# Tuning a nanobody against an ATP synthase epsilon subunit, one step at a time

One glutamate stands out at this site. It is the only acidic residue in a patch otherwise made of aromatic and greasy side chains, lysines and asparagines. The patch belongs to a putative F0F1-type ATP synthase epsilon subunit from Carsonella ruddii, and the binder facing it is a nanobody, a single small antibody domain. Everything said here about structure and binding was computed by predictive models; none of it was measured in a laboratory.

Target sequence: MKIYIFSENNFFKLENLIIVKIFFKNKSFQIMNNYVPTIGNIDFLFFNLKNKFYKIKLKNSFFVQKKKELKIICDNYEFL

Starting binder sequence: EVQLVESGGGLVQAGGSLRLSCVASGITIGDDLMAWYRQPPGNERDWVATILDDNPSYADSVKGRFTVSRDNAKNTLYLQMNSLEPEDTATYYCWDGKRNIWGQGTLVTVSS

A model of the two together, with the target as the first chain:
Amino acid sequence: MKIYIFSENNFFKLENLIIVKIFFKNKSFQIMNNYVPTIGNIDFLFFNLKNKFYKIKLKNSFFVQKKKELKIICDNYEFL
Amino acid sequence: EVQLVESGGGLVQAGGSLRLSCVASGITIGDDLMAWYRQPPGNERDWVATILDDNPSYADSVKGRFTVSRDNAKNTLYLQMNSLEPEDTATYYCWDGKRNIWGQGTLVTVSS
Repeated sequence: MKIYIFSENNFFKLENLIIVKIFFKNKSFQIMNNYVPTIGNIDFLFFNLKNKFYKIKLKNSFFVQKKKELKIICDNYEFL
Repeated sequence: EVQLVESGGGLVQAGGSLRLSCVASGITIGDDLMAWYRQPPGNERDWVATILDDNPSYADSVKGRFTVSRDNAKNTLYLQMNSLEPEDTATYYCWDGKRNIWGQGTLVTVSS
């Protein structure tokens, strides 16, 4: 699973993510491979990397998902 | 005072290797989000590689040739560059993604 983060200041990519969950307004779902591209709002990004769990707070953010790629456009982000 | 200081740049022949270092002071980089960027002469700054904990990611143009790593005992981020090409000529910058801090850059020149 690949995640691309485009913030106000720069761009970077994270690879080899195992479990990816997104939250918007108290609803969460796990990101899975899809056959139809999906766009949505996002407040929080959760993922596992090896044996560690990560939480990222996102501000004014939306995502675009196509297959195994998740692209997030945000104003700012914060690792929690 | 928080600083990132890059070193290890220089002139190298195509096909050669070079290792860049980025020493952090005033902070402990730990497992934080860190990255390397580069700015070719007369061009914009491009993303090269990211590391989060010990999980690296690479731009397609450098994948298989460059390796990002860190040594927490030395509070240092590394970029090992192999099979260098003239198009790798750039000023290379270290970035702390948690604090949005940049180093001063180190110039790499790859000659034919």

Residues are numbered sequentially along each chain as shown. The glutamate is the target's E15. Near it lie the target's K13, L14 and N16, and beyond them a greasy surface formed by F12, F47, L49, Y54 and F79. In the starting model, the binder's L52 sat on that surface, and L33 rested against F12 and F79. At the rim, the binder's D31 formed a salt bridge with the target's K52, while K63 formed one with E15. The binder's S57 hydrogen-bonded to the target's backbone at K13 and E15.

Each step below tested one or more edits on the best design so far, called the baseline.

Step 1. The edit was K98→V, in the binder's third loop. Were it adopted, the target was predicted to be held more tightly, so V98 joined the baseline. K98 had made no lasting contact with the target, whereas V98 lightly touched the target's F79. Nearby, the binder's W102 came to rest against N10, while Y37 lost its hydrogen bond to that same residue. A likely reason is that a small greasy side chain suits the neighborhood of an aromatic ring better than a charged one.

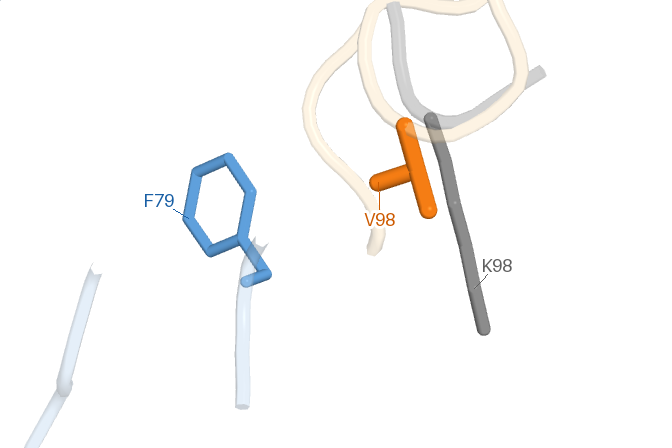
Close-up of K98→V near the target's F79, with the old side chain in gray, the new one in orange and the target in blue. Each close-up shows one of several predicted models, with close polar atoms joined by dashes; the text goes by what most predictions agree on, which may be fewer bonds.

Step 2. The edit was L52→I, in the second loop, at the center of the greasy surface. It seemed to do nothing for predicted binding, and the baseline kept L52. I52 still lay against the target's F47, L49, Y54 and F79 but lost touch with L14. The binder's S57 also drew away from K13, and K63 ended up near another positive charge, the target's K2. Leucine and isoleucine are equally greasy and similar in size, which may be why the swap was neutral here.

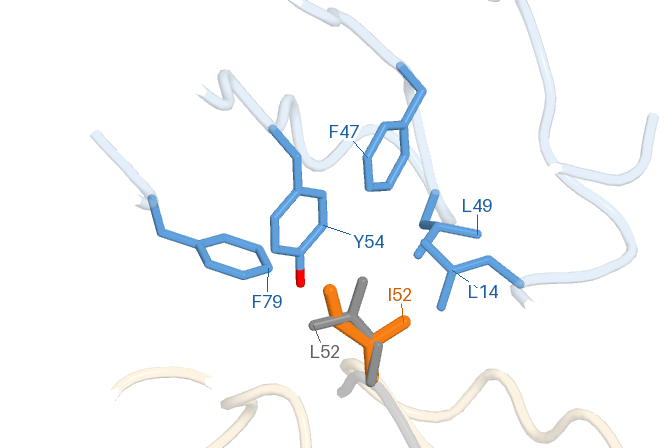
Close-up of L52→I, with the target's L14, F47, L49, Y54 and F79.

Step 3. The edit was L52→F, at the same position. With the baseline as reference, predicted affinity for the target decreased sharply, and L52 stayed. The contacts alone do not explain this. F52 touched every target residue that L52 had, and two hydrogen bonds appeared, from the binder's D53 to Y54 and from N55 to N16. The salt bridge between the binder's K63 and E15 was lost. The larger ring may simply have been too bulky for the space.

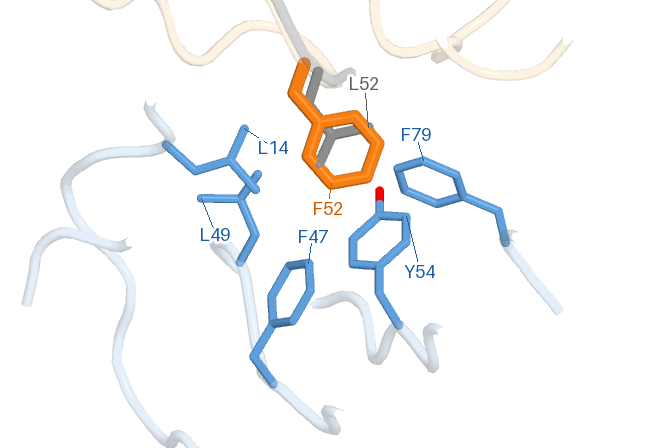
Close-up of L52→F, with the target's L14, F47, L49, Y54 and F79.

Step 4. The edit was Y58→R, toward the end of the second loop. Predicted affinity stayed level with the baseline, which kept Y58. The original residue had bonded to the target's K13 through its backbone, not its side chain. R58 lost that bond and only brushed K13 and E15. The binder's S57 now hydrogen-bonded to E15 itself rather than to its backbone, and the K63–E15 salt bridge disappeared. One inference is that attraction to E15 and repulsion from K13 roughly canceled for the new arginine.

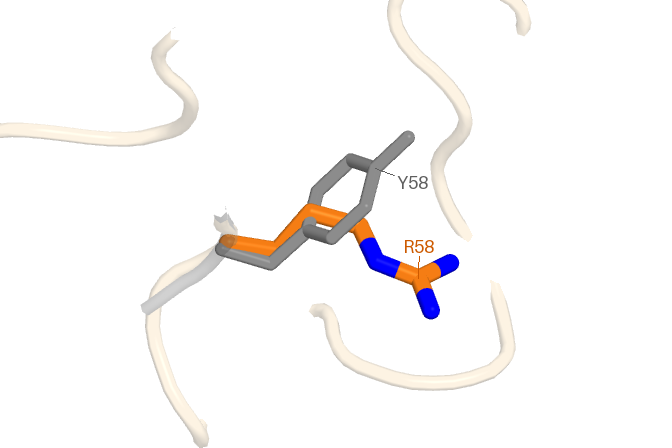
Close-up of Y58→R, where no target residue is close enough to be drawn.

Step 5. The edit was L52→E, replacing the central greasy side chain with an acidic one. It pushed predicted binding strongly downward, and L52 remained. L52 had covered the target's L14, F47, L49, Y54 and F79; with E52, the model could not settle on a dependable placement, so no new contacts can be described. A negative charge is costly to bury against greasy residues, which probably accounts for the loss.

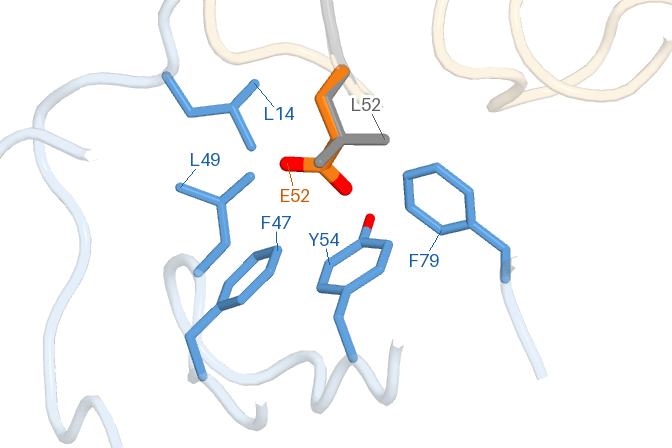
Close-up of L52→E laid onto the earlier design's pose, with the target's L14, F47, L49, Y54 and F79.

Step 6. Three edits were made together: D31→Y, Y58→L and G97→M. Were they adopted, the target was predicted to be held far more weakly, and none was kept. In the baseline, D31 formed the salt bridge with the target's K52, while Y58 and G97 used their backbones to bond to K13 and Y77. No trustworthy arrangement emerged for the triple variant. Losing the negative charge opposite K52 may have contributed, but the three effects cannot be separated.

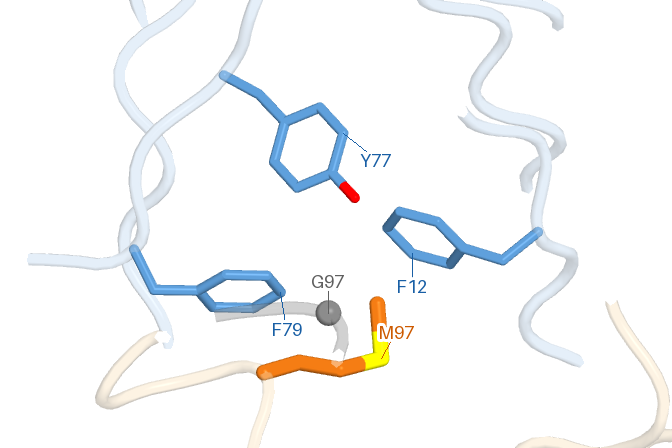
Close-up of G97→M, with the target's F12, Y77 and F79.

Step 7. The edit was L52→Y. It seemed to hurt predicted binding badly, and L52 stayed in the baseline. The leucine's broad greasy contact was replaced by an uncertain model in which Y52 had no reliable partners. Tyrosine is larger than leucine and carries a polar hydroxyl group, and its size could be a problem here, as was suggested for phenylalanine.

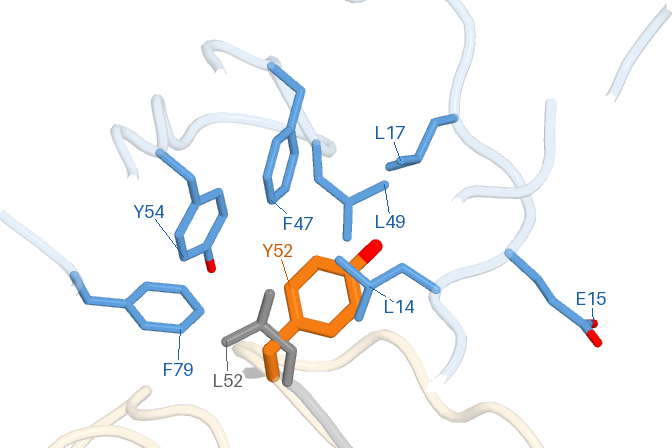
Close-up of L52→Y, with target residues including L14, F47, L49, Y54 and F79.

Step 8. Three edits came together: L33→I, Y58→H and W95→F. Predicted affinity, compared with the baseline, decreased greatly, and all three were dropped. L33 had rested on the target's F12 and F79, W95 on N10 and F12, and Y58 had bonded to K13 through its backbone. The model gave no dependable replacement for these contacts. The smaller ring of F95 may have filled less space than tryptophan, but nothing here isolates its share.

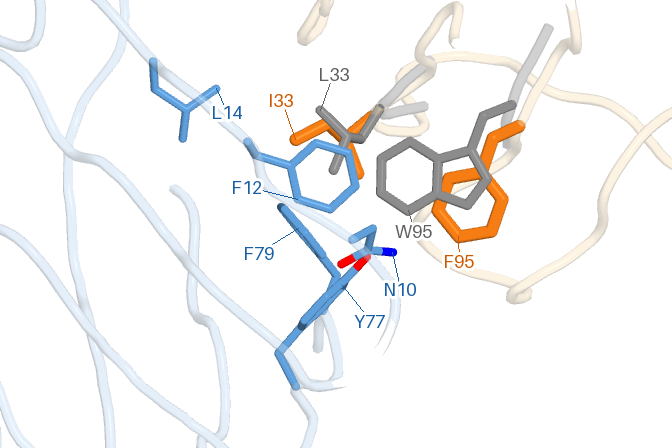
Close-up of L33→I and W95→F, with the target's N10, F12, L14, Y77 and F79.

Step 9. The edit was S57→K, in the second loop beside the target's K13 and E15. Predicted affinity fell far below that of the baseline, which kept S57. The serine's side chain had hydrogen-bonded to the target's backbone at both residues while nestling against them. With K57, the placement became unreliable. A long, positively charged side chain next to K13 is a plausible source of trouble, even with E15 close by.

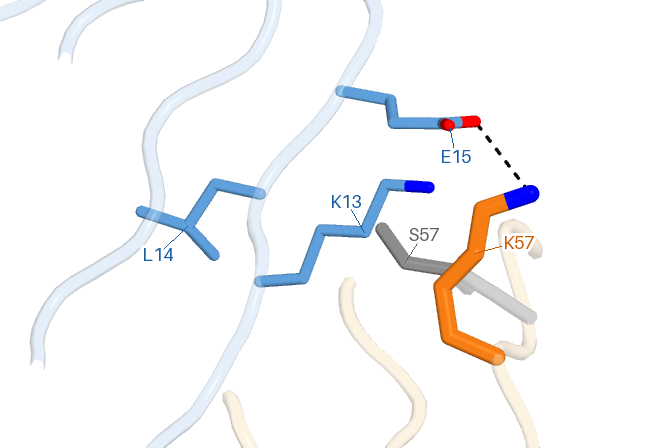
Close-up of S57→K, with the target's K13, L14 and E15.

Step 10. The edit was S57→G, at the same position. It pushed predicted binding steeply downward, and S57 was retained. Glycine has no side chain with which to replace the serine's hydrogen bonds to the backbone of K13 and E15, and that missing polar group is the simplest explanation. The model again found no dependable pose.

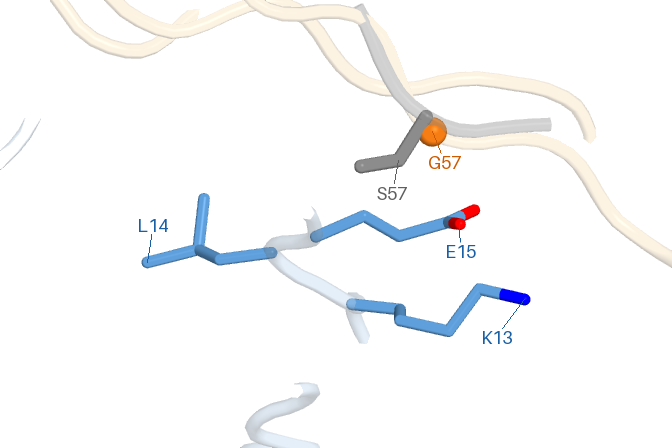
Close-up of S57→G, with the target's K13, L14 and E15.

Step 11. The edit was L33→A, in the first loop. Were it adopted, the target was predicted to be held much more weakly, so L33 stayed. The leucine had covered the target's F12 and F79, whereas A33 had no confidently modeled contacts. Alanine is greasy but small, so it probably left too little surface against those two rings.

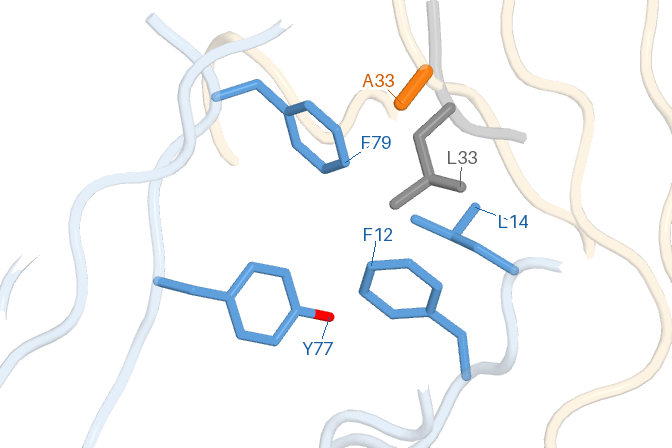
Close-up of L33→A, with the target's F12, L14, Y77 and F79.

Step 12. Three edits were combined: D53→G, N55→S and G97→A. Together they seemed to do predicted binding great harm, and the baseline was unchanged. D53 had only grazed the target's L49, K52 and Y54. N55 had hydrogen-bonded to the backbone of E15 and rested on L49, while G97 had bonded to Y77 through its backbone. No firm pose replaced this arrangement. The result cannot be assigned to any one edit.

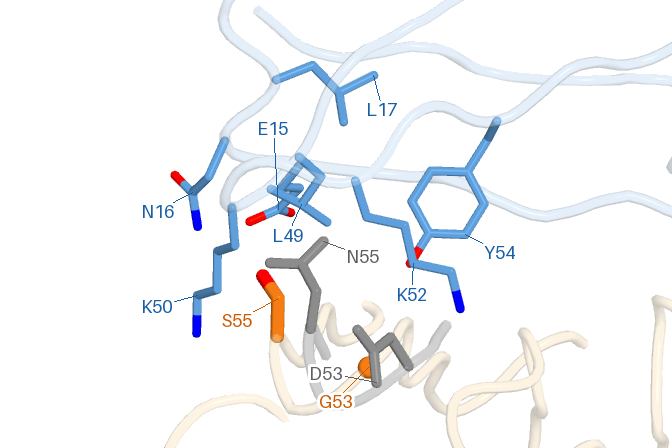
Close-up of D53→G and N55→S, with target residues including E15, N16, L49, K50, K52 and Y54.

Step 13. Three more edits were made together: L52→V, G97→E and N100→A. Relative to the baseline, predicted affinity decreased greatly, and none was carried forward. L52 had its wide greasy contact and G97 its backbone bond to the target's Y77, while N100 had no steady partner. The variant's pose was too uncertain to read. Valine is smaller than leucine and glutamate adds charge, but this combination cannot show which mattered.

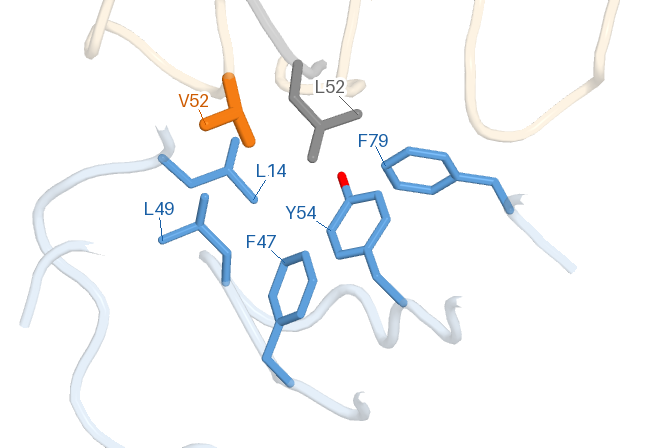
Close-up of L52→V, with the target's L14, F47, L49, Y54 and F79.

Step 14. The edit was N55→F, in the second loop. Predicted affinity fell clearly below the baseline, and N55 stayed. F55 rested on the target's L49 and K50 but lost the asparagine's hydrogen bond to the backbone of E15. The salt bridge between the binder's D54 and K50 also vanished, though Y37 gained a hydrogen bond to N10. Phenylalanine's side chain cannot form ordinary hydrogen bonds, so extra greasy contact may not have repaid the polar loss.

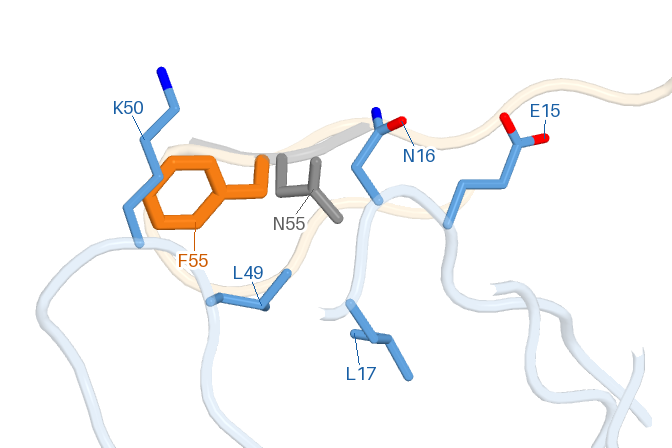
Close-up of N55→F, with target residues including E15, N16, L49 and K50.

Step 15. Three second-loop edits came together: T50→N, D54→S and N55→S. They pushed predicted binding upward, and all three joined V98 in the baseline. T50 had only skimmed the target, whereas N50 lay against F12 and hydrogen-bonded to the backbone of K13. S54 exchanged a salt bridge with K50 for a hydrogen bond, and S55 kept its contact with L49 but lost the bond to E15's backbone. Elsewhere, the binder's S57 bonded to E15 itself instead of its backbone, and N100 gained a bond to N10. W47 left F12, and the K63–E15 salt bridge was lost. The new polar contact from N50 may have helped, but the trio cannot be divided.

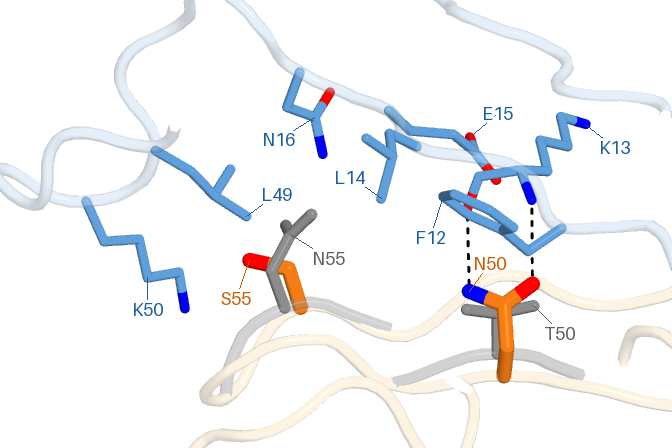
Close-up of T50→N and N55→S, with target residues including F12, K13, E15, L49 and K50.

Step 16. The edit was L52→I, now made on the revised second loop. Were it adopted, the target was predicted to be held more tightly, and I52 entered the baseline. I52 touched L14, F47, L49 and Y54 as the leucine had, and added F79. The binder's D31 gained a backbone bond to Y54, while D53 moved against L49 and bonded to the backbone of K50. In exchange, S54 lost its bond to K50, S55 its contact with L49, and S57 its bond to the backbone of K13. The same swap had been neutral in step 2, so its benefit probably depended on the surrounding residues.

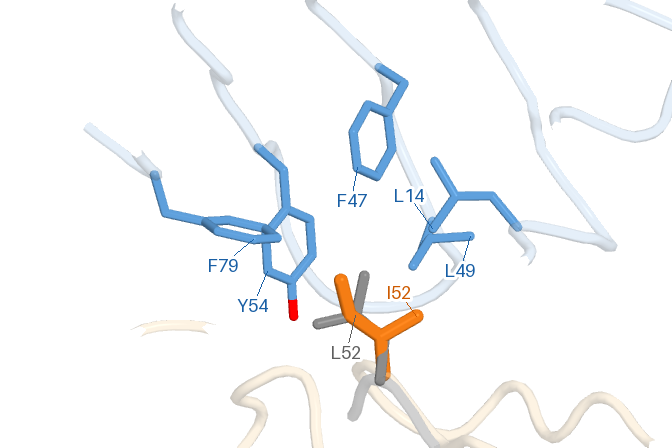
Close-up of L52→I in the revised loop, with the target's L14, F47, L49, Y54 and F79.

Step 17. Three edits were made together: D32→Y, L33→F and S55→K. They seemed to hurt predicted binding severely, and the baseline kept all three original residues. D32 had lightly touched the target's K52, L33 had covered F12 and F79, and S55 had hydrogen-bonded to N16 and to the backbone of E15. The model offered no reliable substitute. Added bulk at position 33 is one possible cause, but the edits were not tested separately.

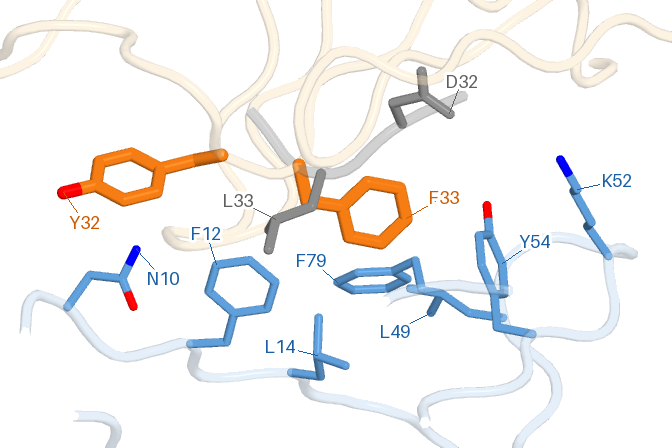
Close-up of D32→Y and L33→F, with target residues including F12, K52, Y54 and F79.

Step 18. The edit was S57→H. Predicted affinity decreased greatly against the baseline, which kept S57. Locally, H57 looked well connected: it hydrogen-bonded to the backbone of K13 and E15 and lay against K13, L14 and E15. The binder's S54 also regained its bond to K50. Yet D31 lost its backbone bond to Y54, I52 lost F47, and D53 lost L49. The bulkier ring may have disturbed these neighboring contacts.

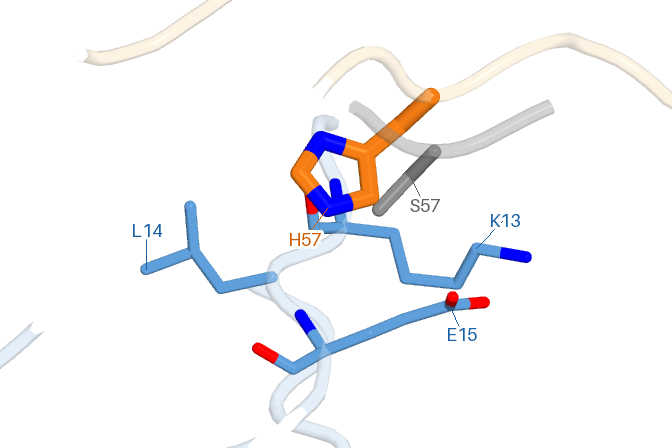
Close-up of S57→H, with the target's K13, L14 and E15.

Step 19. The edit was P56→T, at the edge of the second loop. Predicted affinity stayed level with the baseline, and P56 was kept. Both residues only skimmed the target's E15, although the binder's N50 lost its contact with F12. A side chain with so little contact probably had little to contribute either way.

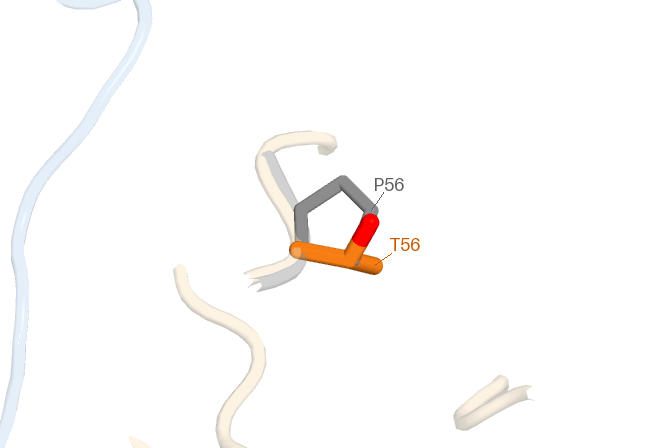
Close-up of P56→T, where no target residue is close enough to be drawn.

The best design overall was therefore the one reached at step 16, carrying K98→V, T50→N, D54→S, N55→S and L52→I. Its predicted binding was far better than that of the starting design.

Final binder sequence: EVQLVESGGGLVQAGGSLRLSCVASGITIGDDLMAWYRQPPGNERDWVANIIDSSPSYADSVKGRFTVSRDNAKNTLYLQMNSLEPEDTATYYCWDGVRNIWGQGTLVTVSS

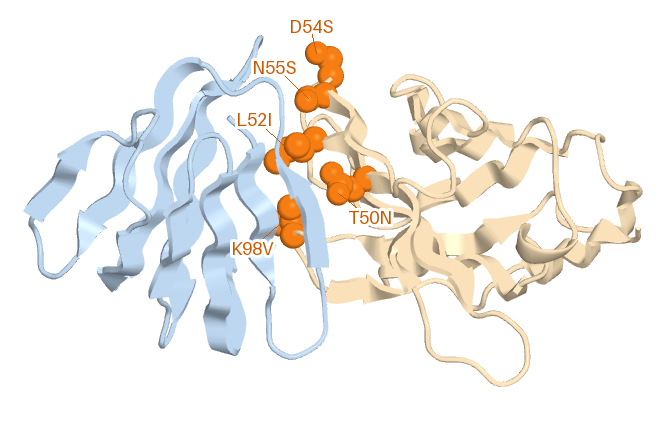
The whole final complex, with the target in pale blue, the binder in pale orange and the side chains changed from the start shown as orange spheres.

What does this target want from a binder? The predictions favor a compact, greasy side chain at position 52, over the target's L14, F47, L49, Y54 and F79. Leucine and isoleucine both worked, with isoleucine ahead only in the revised loop. Phenylalanine, tyrosine and glutamate each failed alone; valine failed only in company, so its own effect is unknown. At position 33, leucine is favored against F12 and F79. Alanine was too little, while isoleucine and phenylalanine were never tested alone.

Beside K13 and E15, the predictions favor serine at position 57: small, yet able to hydrogen-bond. Lysine, glycine and histidine all fared far worse. Asparagine at 50 with serines at 54 and 55 is favored as a set, and phenylalanine at 55 is best avoided. At position 98, valine is favored over lysine.

Some lessons remain tentative. W95, G97 and the acidic D31 and D53 contact the target in the final model, but their replacements were tested only in groups. Positions 56 and 58 tolerated the single edits tried. The K63–E15 salt bridge seems dispensable, since it disappeared in step 4 without a predicted cost and in step 15 alongside a gain. Overall, the predictions favor a close greasy center with small polar side chains around it, and they warn against bulk or charge forced into that center.